# Tuning a minibinder against a nickel superoxide dismutase maturation protease

The target is the nickel-type superoxide dismutase maturation protease from Synechococcales, or possibly one domain of it. Its site consists of strands and adjoining loops that mix hydrophobic and charged side chains.

Target sequence: MLLFCGRHQLLRIDGASMAPTLKAGDRVLITRHRMPAPGDVVVTWHPTASGRRLIKRLITIDASGLWIEGDNPDASTDSRQLGALPLNLLIGVVVARV

Starting minibinder, 79 residues: MTEEEEEAIFEQGLEEMNEQNDELLDRVRREHPGVRLDDDEVFVRGAHRLRRAMRGQELSAEEIRAIALDVIREIIAQQ

Computed backbone of the complex, before any changes:
């Protein structure tokens, strides 16, 4: 997986938590220049597993943080188990599959 | 060429295009202050066009810049 400096990043999906919306092997472009809104797919750092990322759908965003859920609940560990994530864990918003 | 090699070339091209877009967007906004350009739209359109243009071959920085500029010009022309 490549990370690069700039307004956008390319990420490769490696899990099933967003199936069928996004599946393993898909590539997505994310932006750091837009605040997420409910319904967006977001990428965050994992709150306790150093160096791991989460990609999930943003359900709500408020002062308590990001409430995120995978579109595939059977394959998703998300806010339903982890609680709301601090906003500083936000990496970016998915804008396209490429 | 393998699919993995093609994707690596594309990812490298996207990195170059990202740098070109930063400079081009700043320049266009300075020269045409009334223009509306969405950074995300420019990048997404550029990424798709870049994939089609490369066809598994590297493009020069000049060629990538030309693609990025064409995308910006097309968006402006549609306004």

Every structure and binding outcome here is computed, and none is measured. Each variant makes its swaps in the running best binder, and they carry forward only if it outperforms that design in silico.

## E to A at positions 7 and 15, D to F at position 39

Problem: What happens when acids in a loop, helix 1 and helix 2 become nonpolar?

Solution: The variant underperforms the start in silico. Neither design settles reliably on the target, so contacts cannot say why.

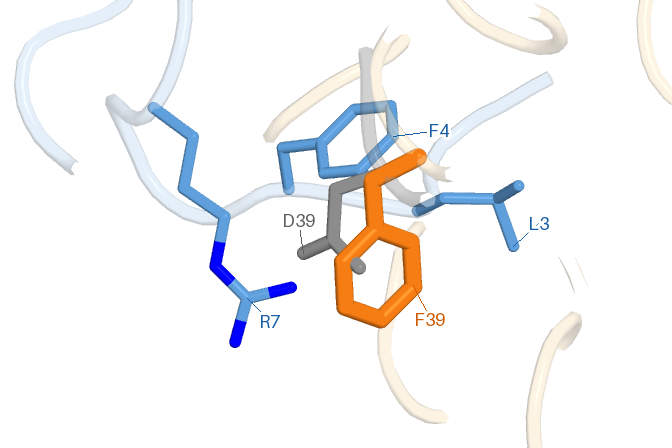
D to F at position 39 near target L3, F4 and R7, with the old side chain gray, the new one orange and target residues blue. Throughout, dashed lines are the polar contacts of just the one model drawn; the description keeps to bonds found in a majority of the models.

## L to T at position 14, N to V at position 18, R to N at position 51

Problem: Do two beta-branched residues in helix 1 and an amide in helix 2 help?

Solution: Computed binding goes down. The binder's placement stays uncertain, and no single swap can be blamed.

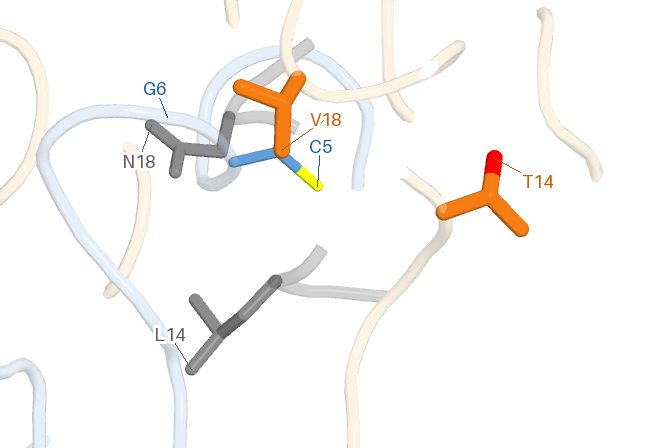
N to V at position 18 and L to T at position 14 near target C5 and G6, with the old binder laid onto the new pose.

## E to K at position 11, F to Y at position 43

Problem: What follows from reversing a loop charge and adding a hydroxyl in helix 2?

Solution: The pair is computed to be unfavorable. Again, there is no dependable interface to interpret.

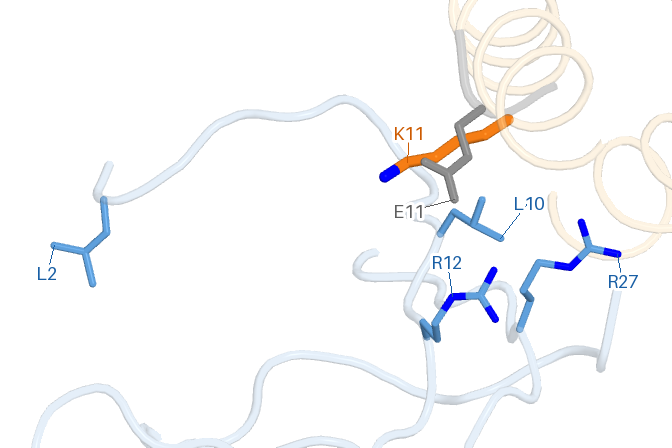
E to K at position 11, with target L2, L10, R12 and R27.

## E to W at position 7, A to L at position 47, R to Y at position 51

Problem: How does the binder fare with more hydrophobic surface in a loop and helix 2?

Solution: It is less likely to bind, by the model. Its position remains too uncertain to suggest a cause, and the start is still the running best.

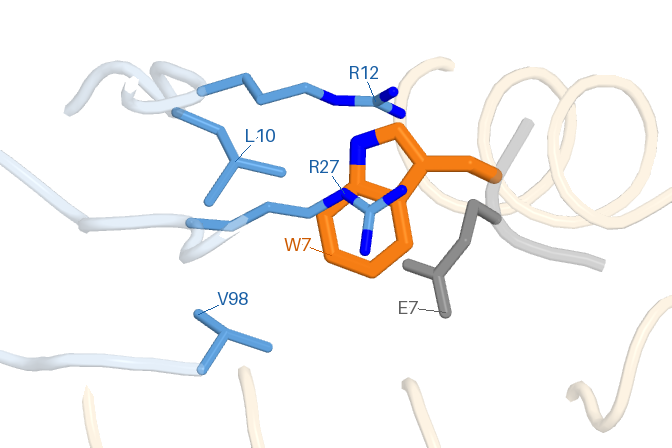
E to W at position 7, with target L10, R12, R27 and V98.

## D to E at position 22, H to R at position 48

Problem: What do a longer acid in helix 1 and an arginine in helix 2 do?

Solution: Computed binding goes up, and both swaps are kept. The binder now adopts a credible pose, in which its R48 hydrogen-bonds to the backbone of target R97, while its E22 makes no lasting contact. Arginine's reach and hydrogen-bond donors may suit that backbone, but neither swap is tested alone.

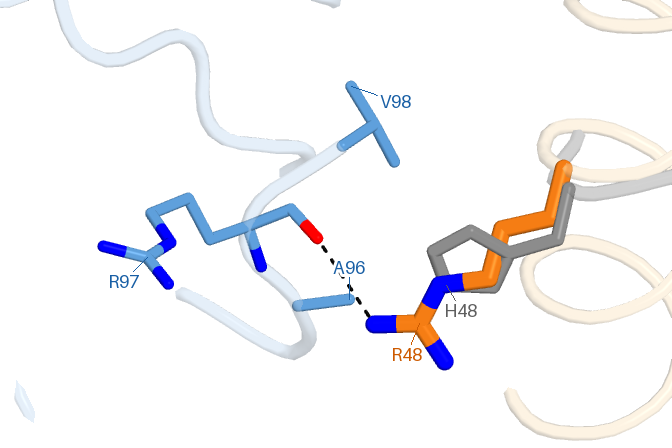
H to R at position 48, with target A96, R97 and V98.

## L to I at position 14

Problem: Does moving one methyl branch in helix 1 matter?

Solution: The variant outperforms in silico by a wide margin and becomes the running best. Leucine rests against target L10, whereas isoleucine reaches both L10 and L29. Binder F10 also gains contact with target R27. Since the two side chains are isomers, the likely advantage is a shape that better fits this hydrophobic patch.

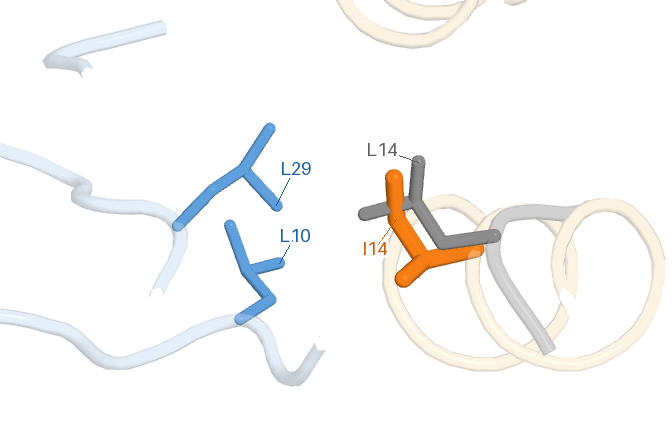
L to I at position 14, with target L10 and L29.

## D to A at position 26, E to R at position 31, D to P at position 39

Problem: What if helix 1 loses two acids and helix 2 trades another for proline?

Solution: Computed binding falls. Positions 26 and 31 do not engage the target before or after. Binder D39 forms a salt bridge with target R7, which proline merely leans against. Losing that charge pair may be the cost, even though binder E22 picks up a bridge to the same arginine.

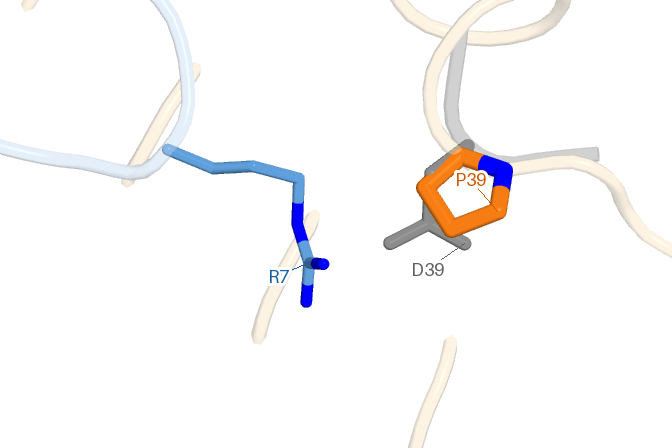
D to P at position 39, with target R7.

## N to L at position 18

Problem: How does a hydrophobic side chain compare with a similarly sized amide in helix 1?

Solution: By the model, this variant is far less likely to bind. Binder N18 touches target G6 and H8 and hydrogen-bonds to the H8 backbone; leucine keeps only the packing against H8. The pose shifts, and binder F10 leaves target L10 and R27. New contacts from binder E11 and E22 do not compensate, suggesting that the amide helps align the binder.

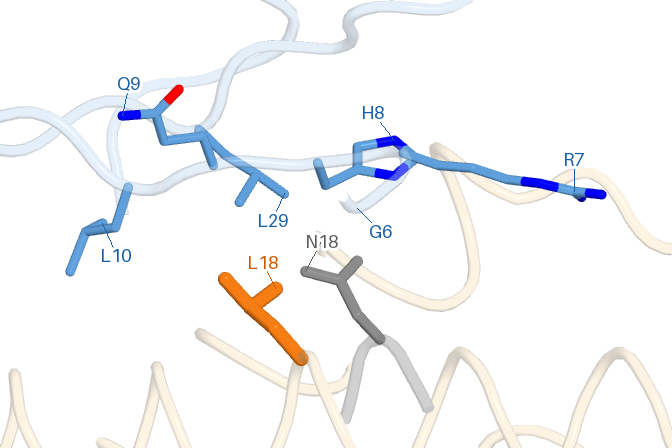
N to L at position 18, with target G6, H8 and nearby residues.

## V to A at position 28, D to P at position 39, A to P at position 61

Problem: What comes of a smaller side chain in helix 1 and prolines in helices 2 and 3?

Solution: The combination underperforms in silico. Positions 28 and 61 lie outside the interface. Once more, P39 gives up the salt bridge to target R7 and binder E22 forms one. The repetition hints that aspartate is preferable at position 39, without isolating it.

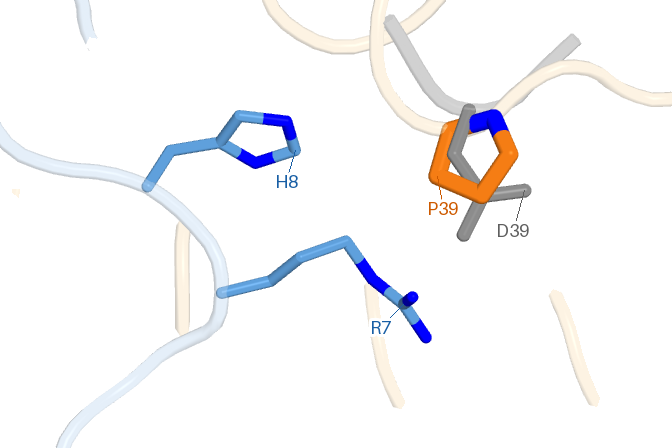
D to P at position 39, with target R7 and H8.

## R to A at position 49

Problem: What is the effect of trimming this arginine in helix 2?

Solution: The swap is computed to be unfavorable. Neither residue holds a contact with the target, but binder N18 loses touch with target G6, so the effect may be indirect.

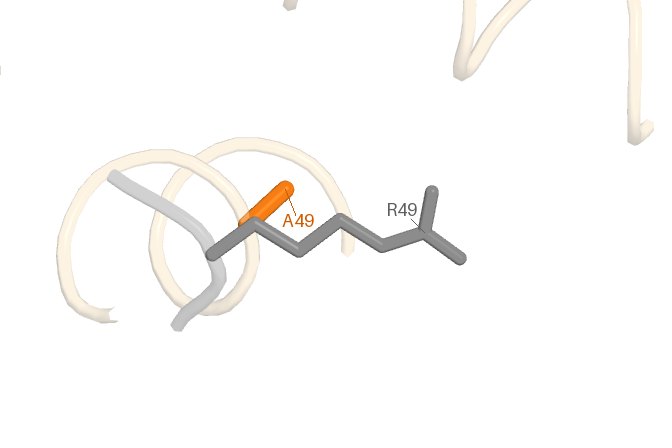
R to A at position 49, with no target residue close enough to draw.

## F to R at position 10, N to M at position 18

Problem: How do a charge in the binder's strand and a methionine in helix 1 fare together?

Solution: Computed binding drops sharply, and the binder can no longer be placed with confidence. Its F10 lies against target L10, R27 and V98 in the running best, where arginine might fit poorly and repel R27. Methionine, like leucine, cannot supply the side-chain hydrogen bond of binder N18. Either swap could be responsible.

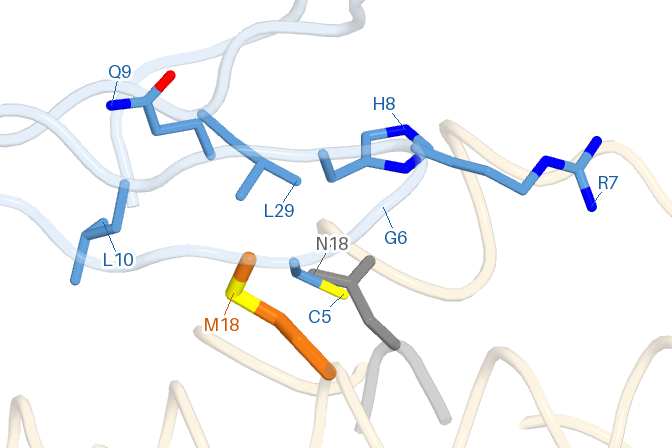
N to M at position 18, with target G6, H8 and nearby residues.

## E to K at position 3, I to M at position 14, D to S at position 40

Problem: What results from a loop charge reversal, a flexible side chain in helix 1 and a serine in helix 2?

Solution: The variant underperforms badly in silico and has no reliable pose. In the running best, binder E3 only grazes target R12, but I14 covers the target's leucine patch. Binder D40 hydrogen-bonds to target H8, forms a salt bridge with R34, and touches T31 and V95. The swaps at positions 14 and 40 therefore seem the likelier causes.

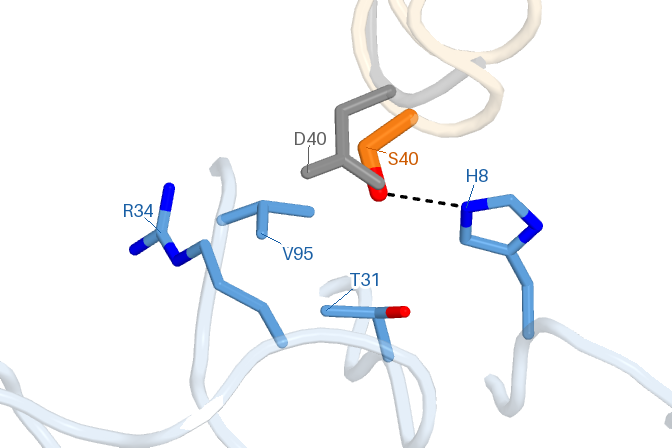
D to S at position 40, with target H8, T31, R34 and V95.

## N to L at position 21

Problem: Does leucine suit this spot further along helix 1?

Solution: The design becomes less likely to bind, by the model. Neither residue engages the target, and binder N18 even gains a hydrogen bond to the backbone of target R7. The contacts leave the decline unexplained.

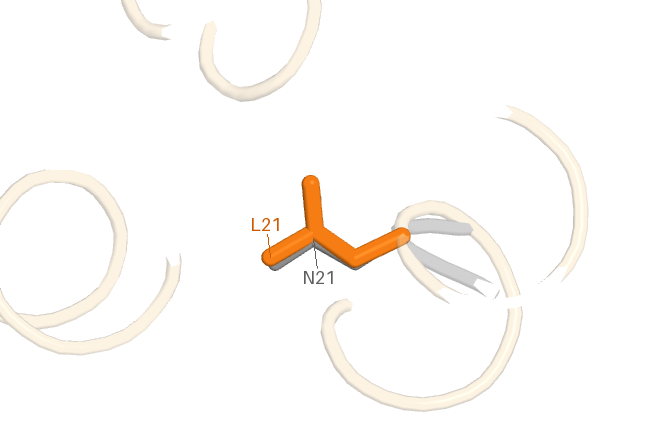
N to L at position 21, with no target residue close enough to draw.

## F to W at position 10, E to F at position 22, D to Y at position 40

Problem: What do large aromatics do in the strand and the first two helices?

Solution: They are computed to be strongly unfavorable, leaving no trustworthy pose. Tyrosine cannot reproduce binder D40's salt bridge to target R34, and tryptophan may crowd the space that binder F10 occupies. Binder E22 has no regular partner to lose. The individual effects remain unresolved.

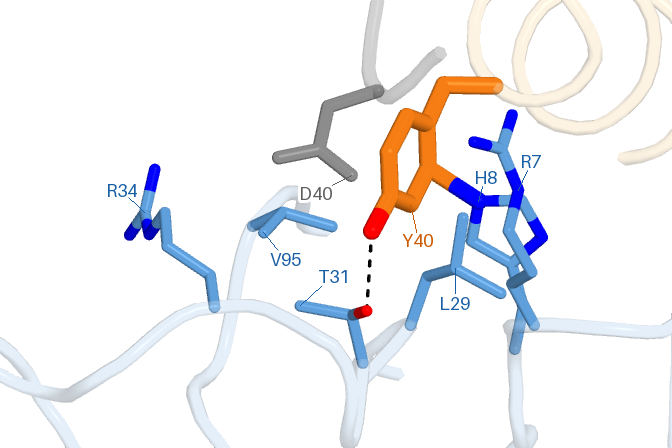
D to Y at position 40, with target H8, T31, R34, V95 and nearby residues.

## E to Q at position 11

Problem: What happens when this loop acid becomes its neutral amide?

Solution: Computed binding goes down. Glutamate only brushes target L10, while glutamine sits against it and hydrogen-bonds to its backbone. These added contacts do not explain the result, though negative charge may be useful near the target's arginines.

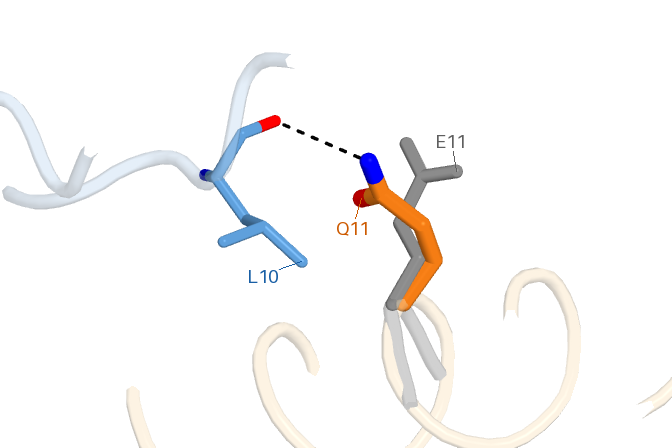
E to Q at position 11, with target L10.

## A to P at position 61

Problem: What does the helix 3 proline do alone?

Solution: Computed binding is essentially unchanged, and the swap is not kept. Neither residue has a lasting target contact. The earlier loss with this proline thus probably traces to position 28 or 39.

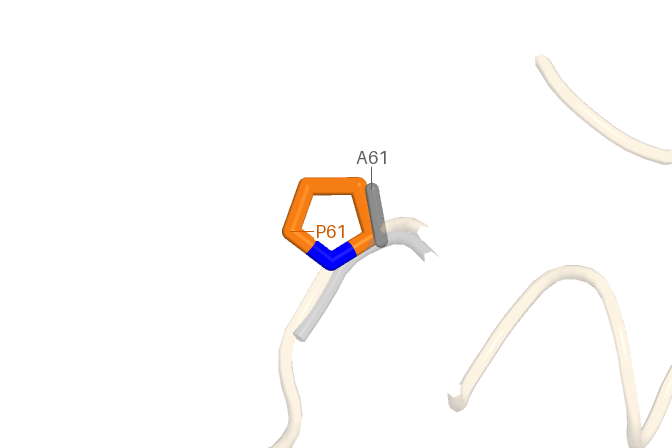
A to P at position 61, with no target residue close enough to draw.

## E to D at position 6, N to L at position 21, R to A at position 49

Problem: How does a shorter loop acid combine with two helix swaps already seen?

Solution: The variant is more likely to bind, by the model, and all three swaps carry forward. Binder E6 has no consistent partner, but D6 lies against target R52 and makes both a salt bridge and a backbone hydrogen bond with target R53. Positions 21 and 49 remain outside the interface.

The pose also shifts. Binder E7 leaves target R27 to hydrogen-bond with target D14, S17 and R53, and binder F10 loses target L10. Since both helix swaps underperform singly in silico, D6 is a plausible contributor, but the gain belongs to the combination.

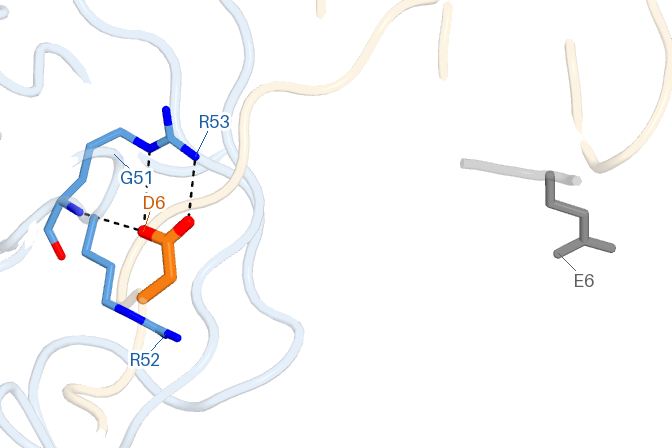
E to D at position 6 near target G51, R52 and R53, with the old binder laid onto the new pose.

## E to M at position 7, D to F at position 40

Problem: What if acids in the loop and helix 2 turn hydrophobic?

Solution: Computed binding falls steeply, and the pose becomes uncertain. In the running best, binder E7 supplements its hydrogen bonds with a salt bridge to target K56, while binder D40 pairs with target R34. Neither replacement can form a salt bridge, which probably contributes to the loss.

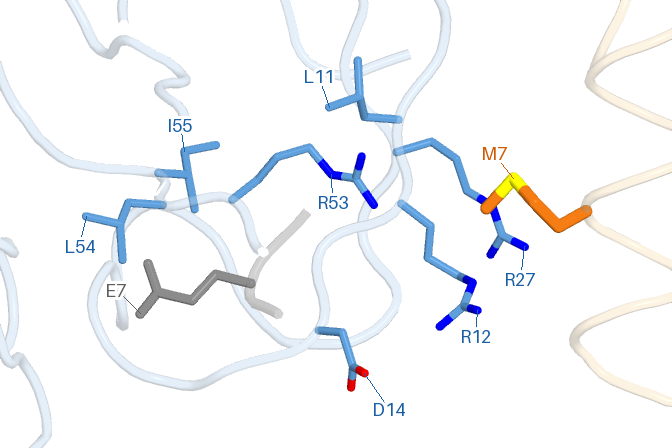
E to M at position 7 near target D14, R53, L54 and I55, with the variant laid onto the earlier design's pose.

## D to S at position 40

Problem: How does this small, polar replacement in helix 2 fare alone?

Solution: It greatly underperforms in silico. Aspartate hydrogen-bonds to target H8, bridges to R34 and rests on V95, whereas serine only skims H8 and V95. This isolates position 40 and suggests that charge and reach both matter, consistent with the tyrosine and phenylalanine variants.

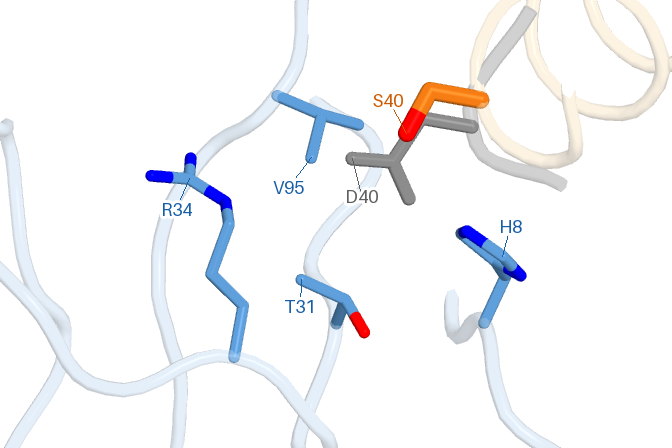
D to S at position 40, with target H8, T31, R34 and V95.

## The overall best and what the target wants

The best design carries E to D at position 6, L to I at position 14, N to L at position 21, D to E at position 22, H to R at position 48 and R to A at position 49. It far outperforms the start in silico and has a confidently predicted interface.

Final sequence: MTEEEDEAIFEQGIEEMNEQLEELLDRVRREHPGVRLDDDEVFVRGARALRRAMRGQELSAEEIRAIALDVIREIIAQQ

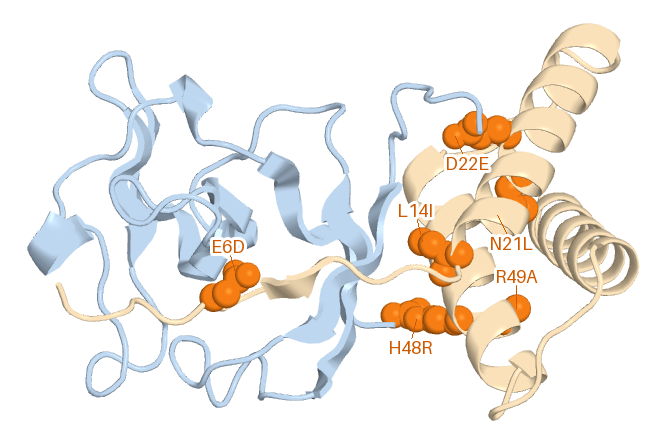
The final complex, with the target pale blue, the binder pale orange and side chains that differ from the start as orange spheres.

The predictions favor a binder whose early loop and short strand make backbone hydrogen bonds with target L10, R12, D14 and R53. Nonpolar packing accompanies this pairing: binder F10 meets target L11, I14 meets target L10, and V44 and A47 cover target V95, A96 and V98. At position 14, isoleucine is clearly preferred to leucine.

Around that packing, the predictions favor acids facing the target's basic residues, with the strongest evidence for binder D40 opposite target R34. Binder D6, E7, E11 and D39 follow the same pattern. Asparagine at position 18 and, less certainly, arginine at position 48 are favored as partners for the target's backbone.

By the model, the changes to avoid are neutralizing those acids and making position 18 hydrophobic. Swaps outside the interface also deserve care, since they can lower computed binding alone yet belong to a favorable combination.